# Shaping a minibinder against a tRNA-specific adenosine deaminase

We begin with this 64-residue minibinder: MRLLMIDGFLVVLNEGLNPELVQMMIYDKDGNVRYADPVPRKEAEEIARAQVEKVKKRLARRAQ

It sits against the tRNA-specific adenosine deaminase of Sutterella sp. AM11-39: MSTDPELDRRLMQEALRMAKLAYDNDEVPVGAVIAMDGNIVAAAMNEVVTRHDPTAHAEMLVIRKAAAMLGNERLNGATLYVTLEPCPMCAAACSLARLARVVWGADDPDCGGMRGAIDVAAKAHLNHRPEMTPGVRRAECEKILQDFFKAKRKKAQA

Predicted complex (target, then binder):
Amino acid sequence: MSTDPELDRRLMQEALRMAKLAYDNDEVPVGAVIAMDGNIVAAAMNEVVTRHDPTAHAEMLVIRKAAAMLGNERLNGATLYVTLEPCPMCAAACSLARLARVVWGADDPDCGGMRGAIDVAAKAHLNHRPEMTPGVRRAECEKILQDFFKAKRKKAQA
Amino acid sequence: MRLLMIDGFLVVLNEGLNPELVQMMIYDKDGNVRYADPVPRKEAEEIARAQVEKVKKRLARRAQ
Repeated sequence: MSTDPELDRRLMQEALRMAKLAYDNDEVPVGAVIAMDGNIVAAAMNEVVTRHDPTAHAEMLVIRKAAAMLGNERLNGATLYVTLEPCPMCAAACSLARLARVVWGADDPDCGGMRGAIDVAAKAHLNHRPEMTPGVRRAECEKILQDFFKAKRKKAQA
Repeated sequence: MRLLMIDGFLVVLNEGLNPELVQMMIYDKDGNVRYADPVPRKEAEEIARAQVEKVKKRLARRAQ
């Protein structure tokens, strides 16, 4: 398996565009795309507030969309690009979906499920562990989150 | 991959292995994503036009 850093940066840019849409909808600005052979087959953003669903993370929604687009619950050969390291729930979902690779921008050392707080696939002995590529467009992925929570603090003070 | 331009919005229709669906992305004139969902292939152009109209109305309200 070969990786193409320029392709990874282009696809993460699309995940960032989804995160910006989440930001504009007053959602925690996490965005995700799933690609097969370099082509986007699904895109989603965080919709926890919009759907009143605590599990409606960008990763969960984009996996469901990709499964529909591929006609298969197994997403072998597909790569997930997400702006923030998947939480434990989404990390397990990535293994269940049999994603070939998970690429993320910002690390989550406190709550991350790929490696930050826990390596869920390893601890739970899941039968599939995606390849991991951290830190693609890290600064931009961190900034949109920082800007969002800074804006939230200002609203809470007003 | 199929591209449409509707009223200055770029519509991208990406294919998967399910022949009945396409992944639709709609970008505004500034390159911001305004729509991203799977849609039925046979209805894709109709849905794209309807979504562009909704986005145009939403953006017009924000400009006021």

The binder's strands cover a target strand, I40 to A43, and reach the neighboring helices. One binder loop hydrogen-bonds to the target backbone at A68 and M69, while another meets target R17, M18 and K20. All structures and outcomes here are computed, and only experiments could confirm them.

Each step modifies the best design so far, which we call the parent sequence. Changes always refer to binder residues.

## The loops and the target strand

Our first step is L17Y/V33S. L17 shares a backbone hydrogen bond with target M69 and leans on L70, while V33 rests against target R17 and M18. Predicted binding is much weaker. The variant cannot be placed reliably, so we cannot tell whether the bulkier ring or the polar serine matters more.

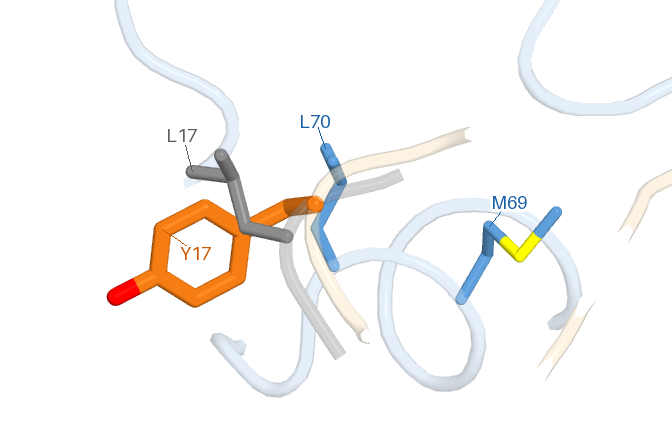
L17Y beside target M69 and L70, with the old side chain gray, the new one orange and target residues blue. Only one of the repeated predictions is pictured each time, with dashes for its possible hydrogen bonds; the discussion ignores those that don't recur across predictions.

Next comes N14V/A36Y/P38Q. N14 hydrogen-bonds to the backbone of target I40, A36 meets target M18 and K65, and P38 lies against target K65 and M69. The predicted effect is strongly negative, and no dependable arrangement emerges. Tyrosine may crowd the space alanine occupies, though no change is isolated.

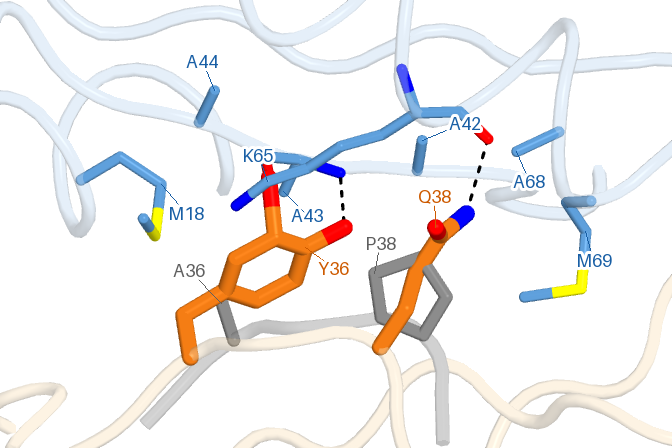
A36Y and P38Q near target M18, A43, K65 and M69.

N14Y/R62K replaces that same asparagine and an arginine that grazes target D24 and N25. Predicted binding is improved, and both changes carry forward. Y14 trades the hydrogen bond for packing against target I40, while K62 makes no lasting contact. An aromatic ring plausibly suits the nonpolar isoleucine, but we cannot divide the credit.

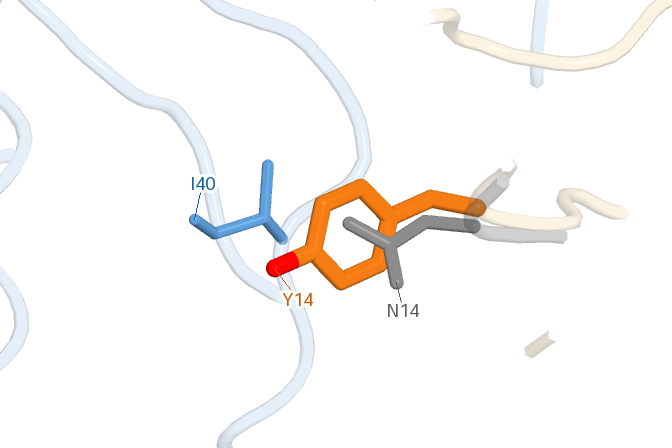
N14Y beside target I40.

Now consider Q23M/G31D/K62R. Q23 covers target V41, A42 and M69, the G31 backbone bonds to target R17, and K62 is free. Predicted affinity decreases sharply. M23 adds target A43, D31 keeps the backbone bond, R62 brushes target D24, and binder N32 leaves target K20. These modest shifts do not explain the drop.

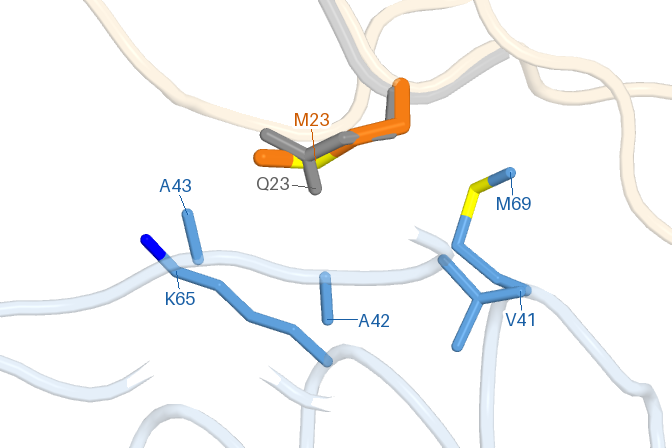
Q23M among target V41, A42, A43 and M69.

## Around target M69

In L21T/V22W/Q23I, we alter three consecutive strand residues: L21 contacts target A68, V22 skims target M69, and Q23 lies over the target strand. This variant is predicted to bind far worse. Its placement is uncertain; two beta-branched residues flanking a tryptophan might reshape the binding face.

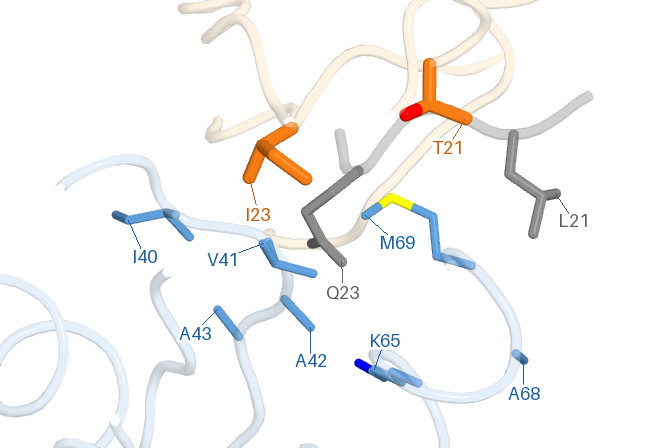
Q23I and L21T near target V41, A42, A68 and M69.

L17I/V22F/P38A changes three neighbors of target M69, which meet it through a backbone bond, a glancing touch and proline packing, respectively. Predicted binding is greatly reduced, with no clear docking position. All three replacements are nonpolar, so hydrophobic character alone seems insufficient.

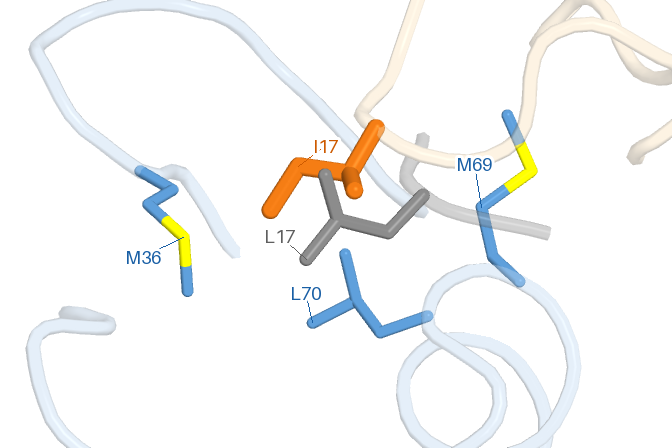
L17I with target M36, M69 and L70.

With N18Y/Q23E/P38V, we replace N18, which hydrogen-bonds to the target backbone at A68 and M69, and two other residues resting on that methionine. The predicted effect is heavily negative. The new contacts are unresolved, but losing the asparagine or putting a charge on a nonpolar patch could each be costly.

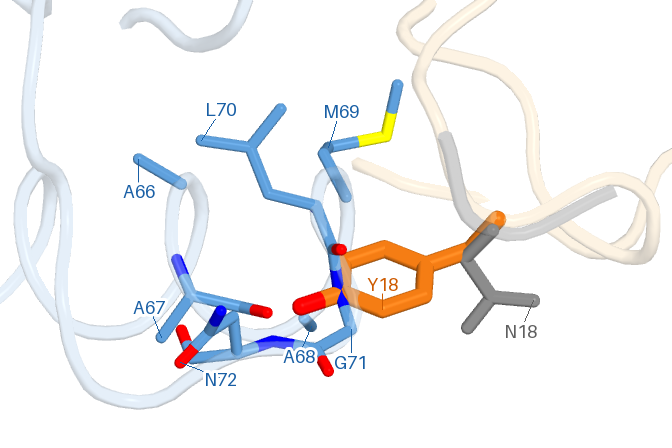
N18Y, laid onto the earlier design's pose, near target A68, M69 and L70.

We turn to Y14H/E15Q/A36S. Y14 lies against target I40, E15 just reaches target M69, and A36 meets target M18 and K65. Predicted binding is far weaker, without a trustworthy model of the complex. More polar side chains at 14 and 36 may suit their nonpolar partners poorly.

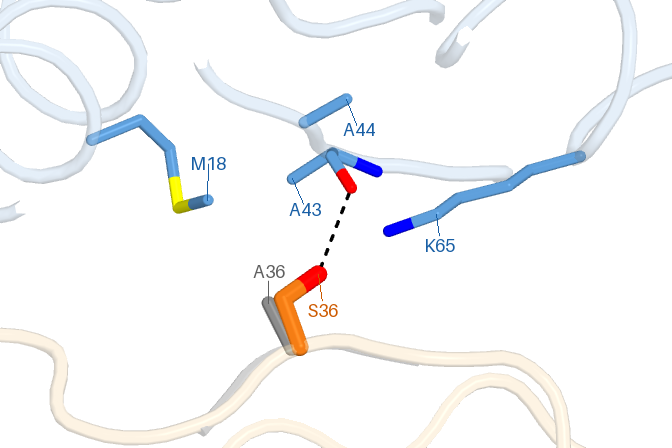
A36S near target M18, A43 and K65.

## The flanking helices

L17G/V33A/K62R trims the leucine on target L70 and the valine on target R17 and M18, and swaps the unengaged lysine for arginine. Predicted affinity increases, giving a new parent sequence. G17 keeps only its backbone bond, A33 keeps target R17, and R62 hydrogen-bonds to the backbone of target D24. Binder L21 gains target M69 and binder A36 gains target A43, although binder N32 loses target K20. Smaller loop residues may let the sheet settle closer.

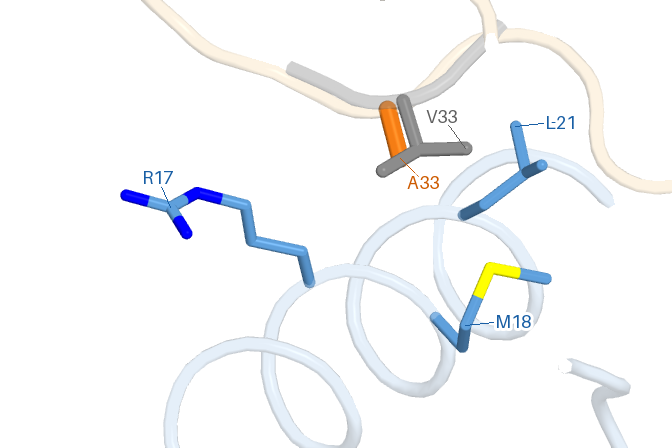
V33A beside target R17, M18 and L21.

In L3K/G16A/G31D, L3 has no steady partner, G16 grazes target M69 and L70, and G31 bonds to target R17. The design is predicted to bind better, and we keep all three. A16 now rests on target M69, D31 preserves the backbone bond, and K3 stays unengaged. The added methyl group is a plausible contributor.

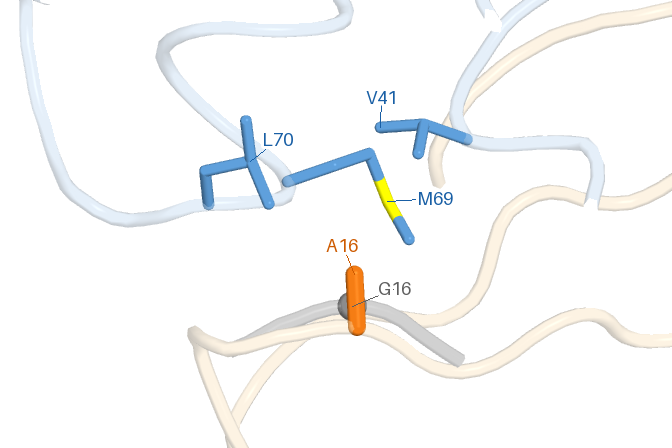
G16A near target V41, M69 and L70.

P38L/R62K replaces the proline on target K65 and M69, and an arginine that now holds target D24 by both a hydrogen bond and a salt bridge. Predicted binding is sharply reduced, and the binder finds no convincing position. Since K62 appears in an earlier parent sequence, losing the rigid proline is the likelier cause.

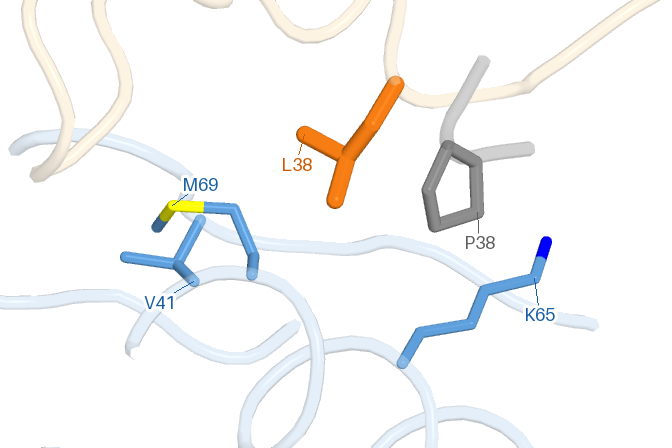
P38L beside target V41, K65 and M69.

V22R/R62H changes that arginine again, along with the valine at the edge of target M69. Here predicted affinity decreases steeply. R22 still only brushes the methionine, and H62 has no stable partner. Histidine, shorter and mostly neutral, probably cannot replace the link to target D24.

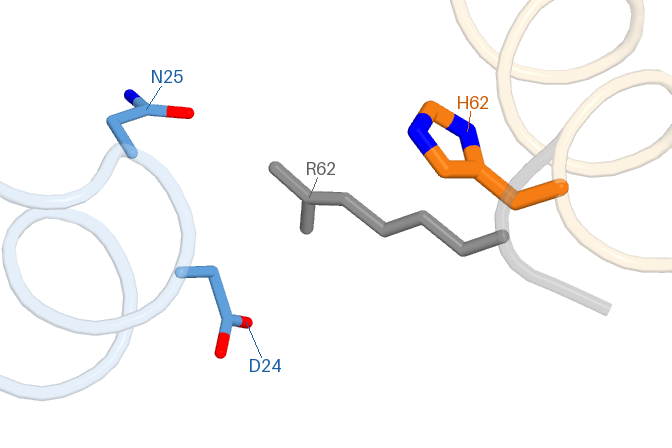
R62H with target D24 and N25.

Then we have D31N/A33R/A36G. D31 and A33 both contact target R17, while A36 nestles against target M18 and A43 and bonds to K65. The predicted effect is large and negative, leaving the geometry in doubt. R33 could repel the target arginine, and glycine could loosen the strand.

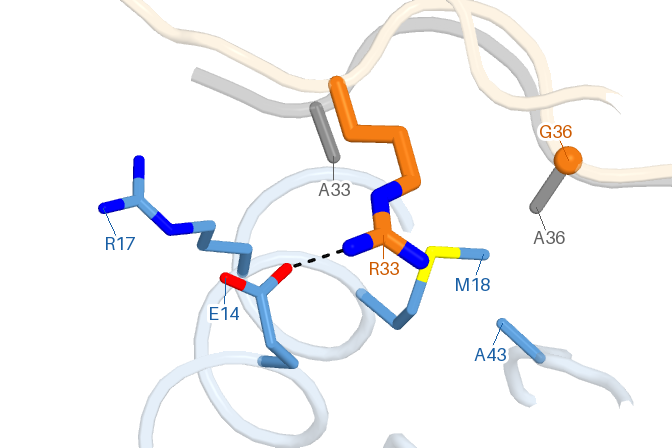
A33R and A36G near target E14, R17, M18 and A43.

## The central sheet and its edges

Y14N/Q23M/R34Q alters the ring on target I40, the glutamine over target V41, A42 and M69, and an arginine salt-bridged to target D24. Predicted binding is stronger, and this becomes the parent sequence. N14 regains its hydrogen bond, M23 adds target A43, and binder M25 shifts from target A43 to I40. Q34 gives up the salt bridge and merely skims target L21. Methionine plausibly suits the nonpolar strand, though its earlier appearance suggests that context matters.

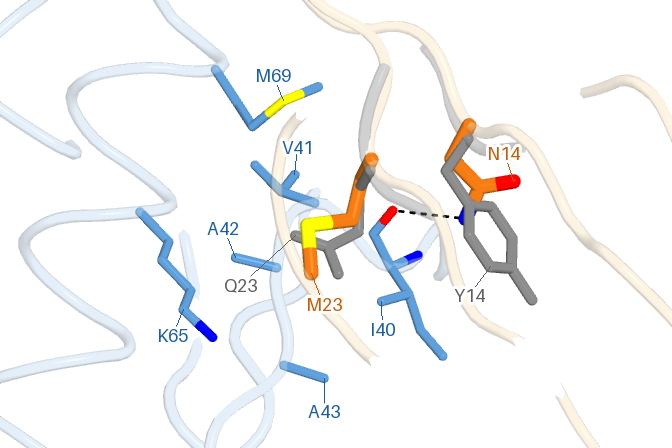
Q23M and Y14N along target I40 to A43 and M69.

D31Q/A36D changes two residues whose backbones bond to target R17 and K65, respectively. The variant is predicted to bind much worse. Yet both bonds survive, D36 adds a salt bridge to target K65, and binder A33 gains target M18. Holding a charge against target M18 and A43 may cost more than the bridge returns.

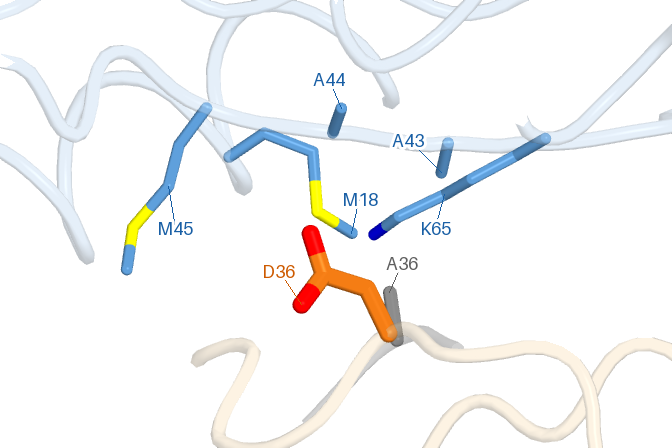
A36D among target M18, A43 and K65.

N14Y/A16G/D31G restores earlier residues at positions contacting target I40, M69 and R17, respectively. Predicted binding is reduced. Y14 again exchanges a hydrogen bond for packing, G16 scarcely reaches the methionine, G31 keeps its bond, and binder M25 returns from target I40 to A43. Losing the alanine's contact may contribute; tyrosine, part of an earlier gain, is harder to blame.

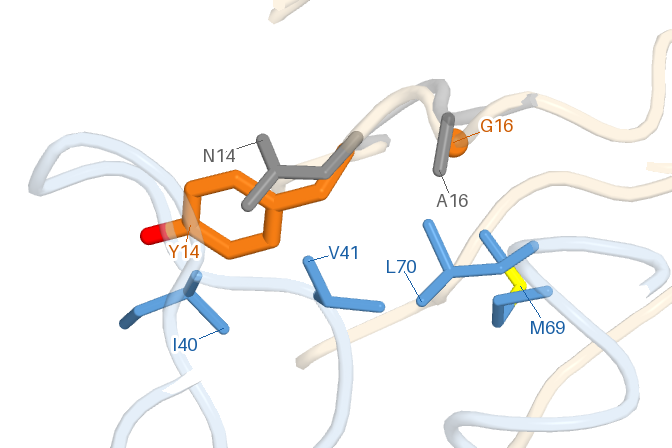
N14Y and A16G near target I40, V41, M69 and L70.

In Y27A/Q34E, the tyrosine hydrogen-bonds to target E14 and lies along R17, while Q34 lightly touches target L21. The predicted effect is strongly negative. No reliable binding mode appears, perhaps because alanine offers neither the hydroxyl nor the ring.

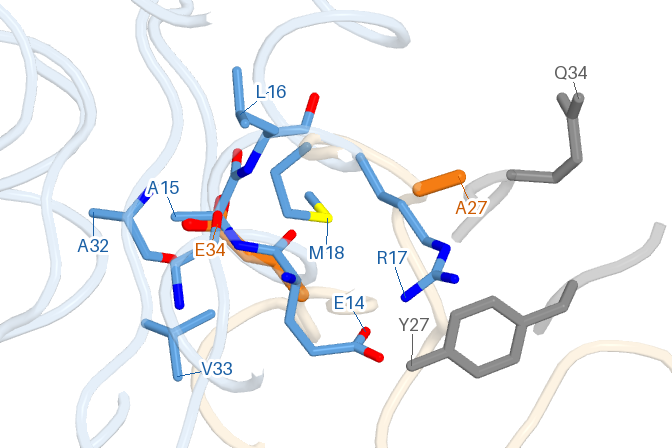
Y27A and Q34E, laid onto the earlier design's pose, near target E14, R17 and M18.

N14Y/L21F/A33L enlarges the residues meeting target I40, A68 and R17, respectively. Predicted affinity decreases greatly, and the contacts cannot be assigned with confidence. Extra bulk at 21 or 33 may keep the binder from seating.

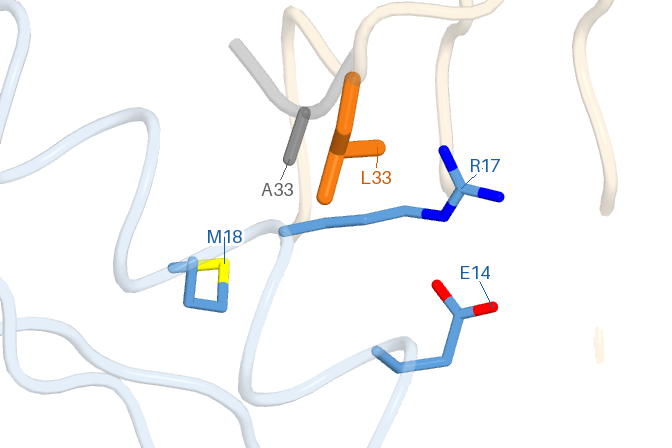
A33L beside target E14, R17 and M18.

## The whole interface

The best design overall comes from the Y14N/Q23M/R34Q step: MRKLMIDGFLVVLNEAGNPELVMMMIYDKDDNAQYADPVPRKEAEEIARAQVEKVKKRLARRAQ

Relative to the start, it carries L3K/G16A/L17G/Q23M/G31D/V33A/R34Q. Its predicted binding is far stronger, and its interface is modelled with confidence.

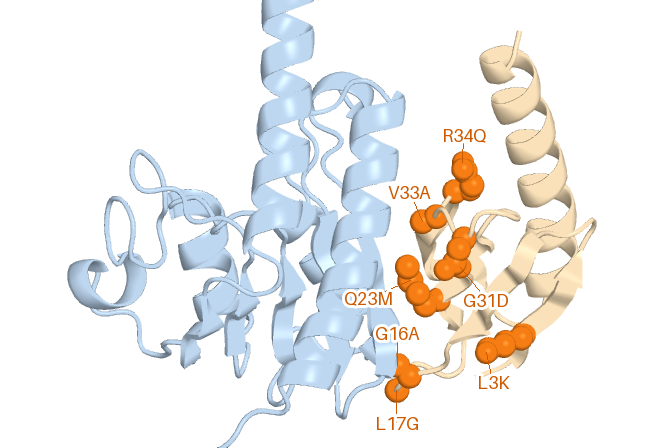
The final complex, with the target pale blue, the binder pale orange and side chains that differ from the start as orange spheres.

So what does this target want? The predictions favor a nonpolar center, with binder M23 and M25 over target I40 to A43, and binder A16, L21 and P38 around target A68 and M69. They also favor small residues where the binder comes close: glycine at 17 and alanine at 33 and 36.

Around that center, the favored design has polar anchors. Binder N14, G17 and N18 bond to the target backbone, Y27 to target E14, and the backbone at 31 to target R17. Binder D37 pairs with target K65, and R62 reaches target D24 and N25.

The predictions disfavor variants with bulk or polarity at 36, large side chains at 33, or replacements for N18, L21, V22, Y27 or P38. Because the changes come in groups, these preferences are inferences, and the same change can fare differently in different company.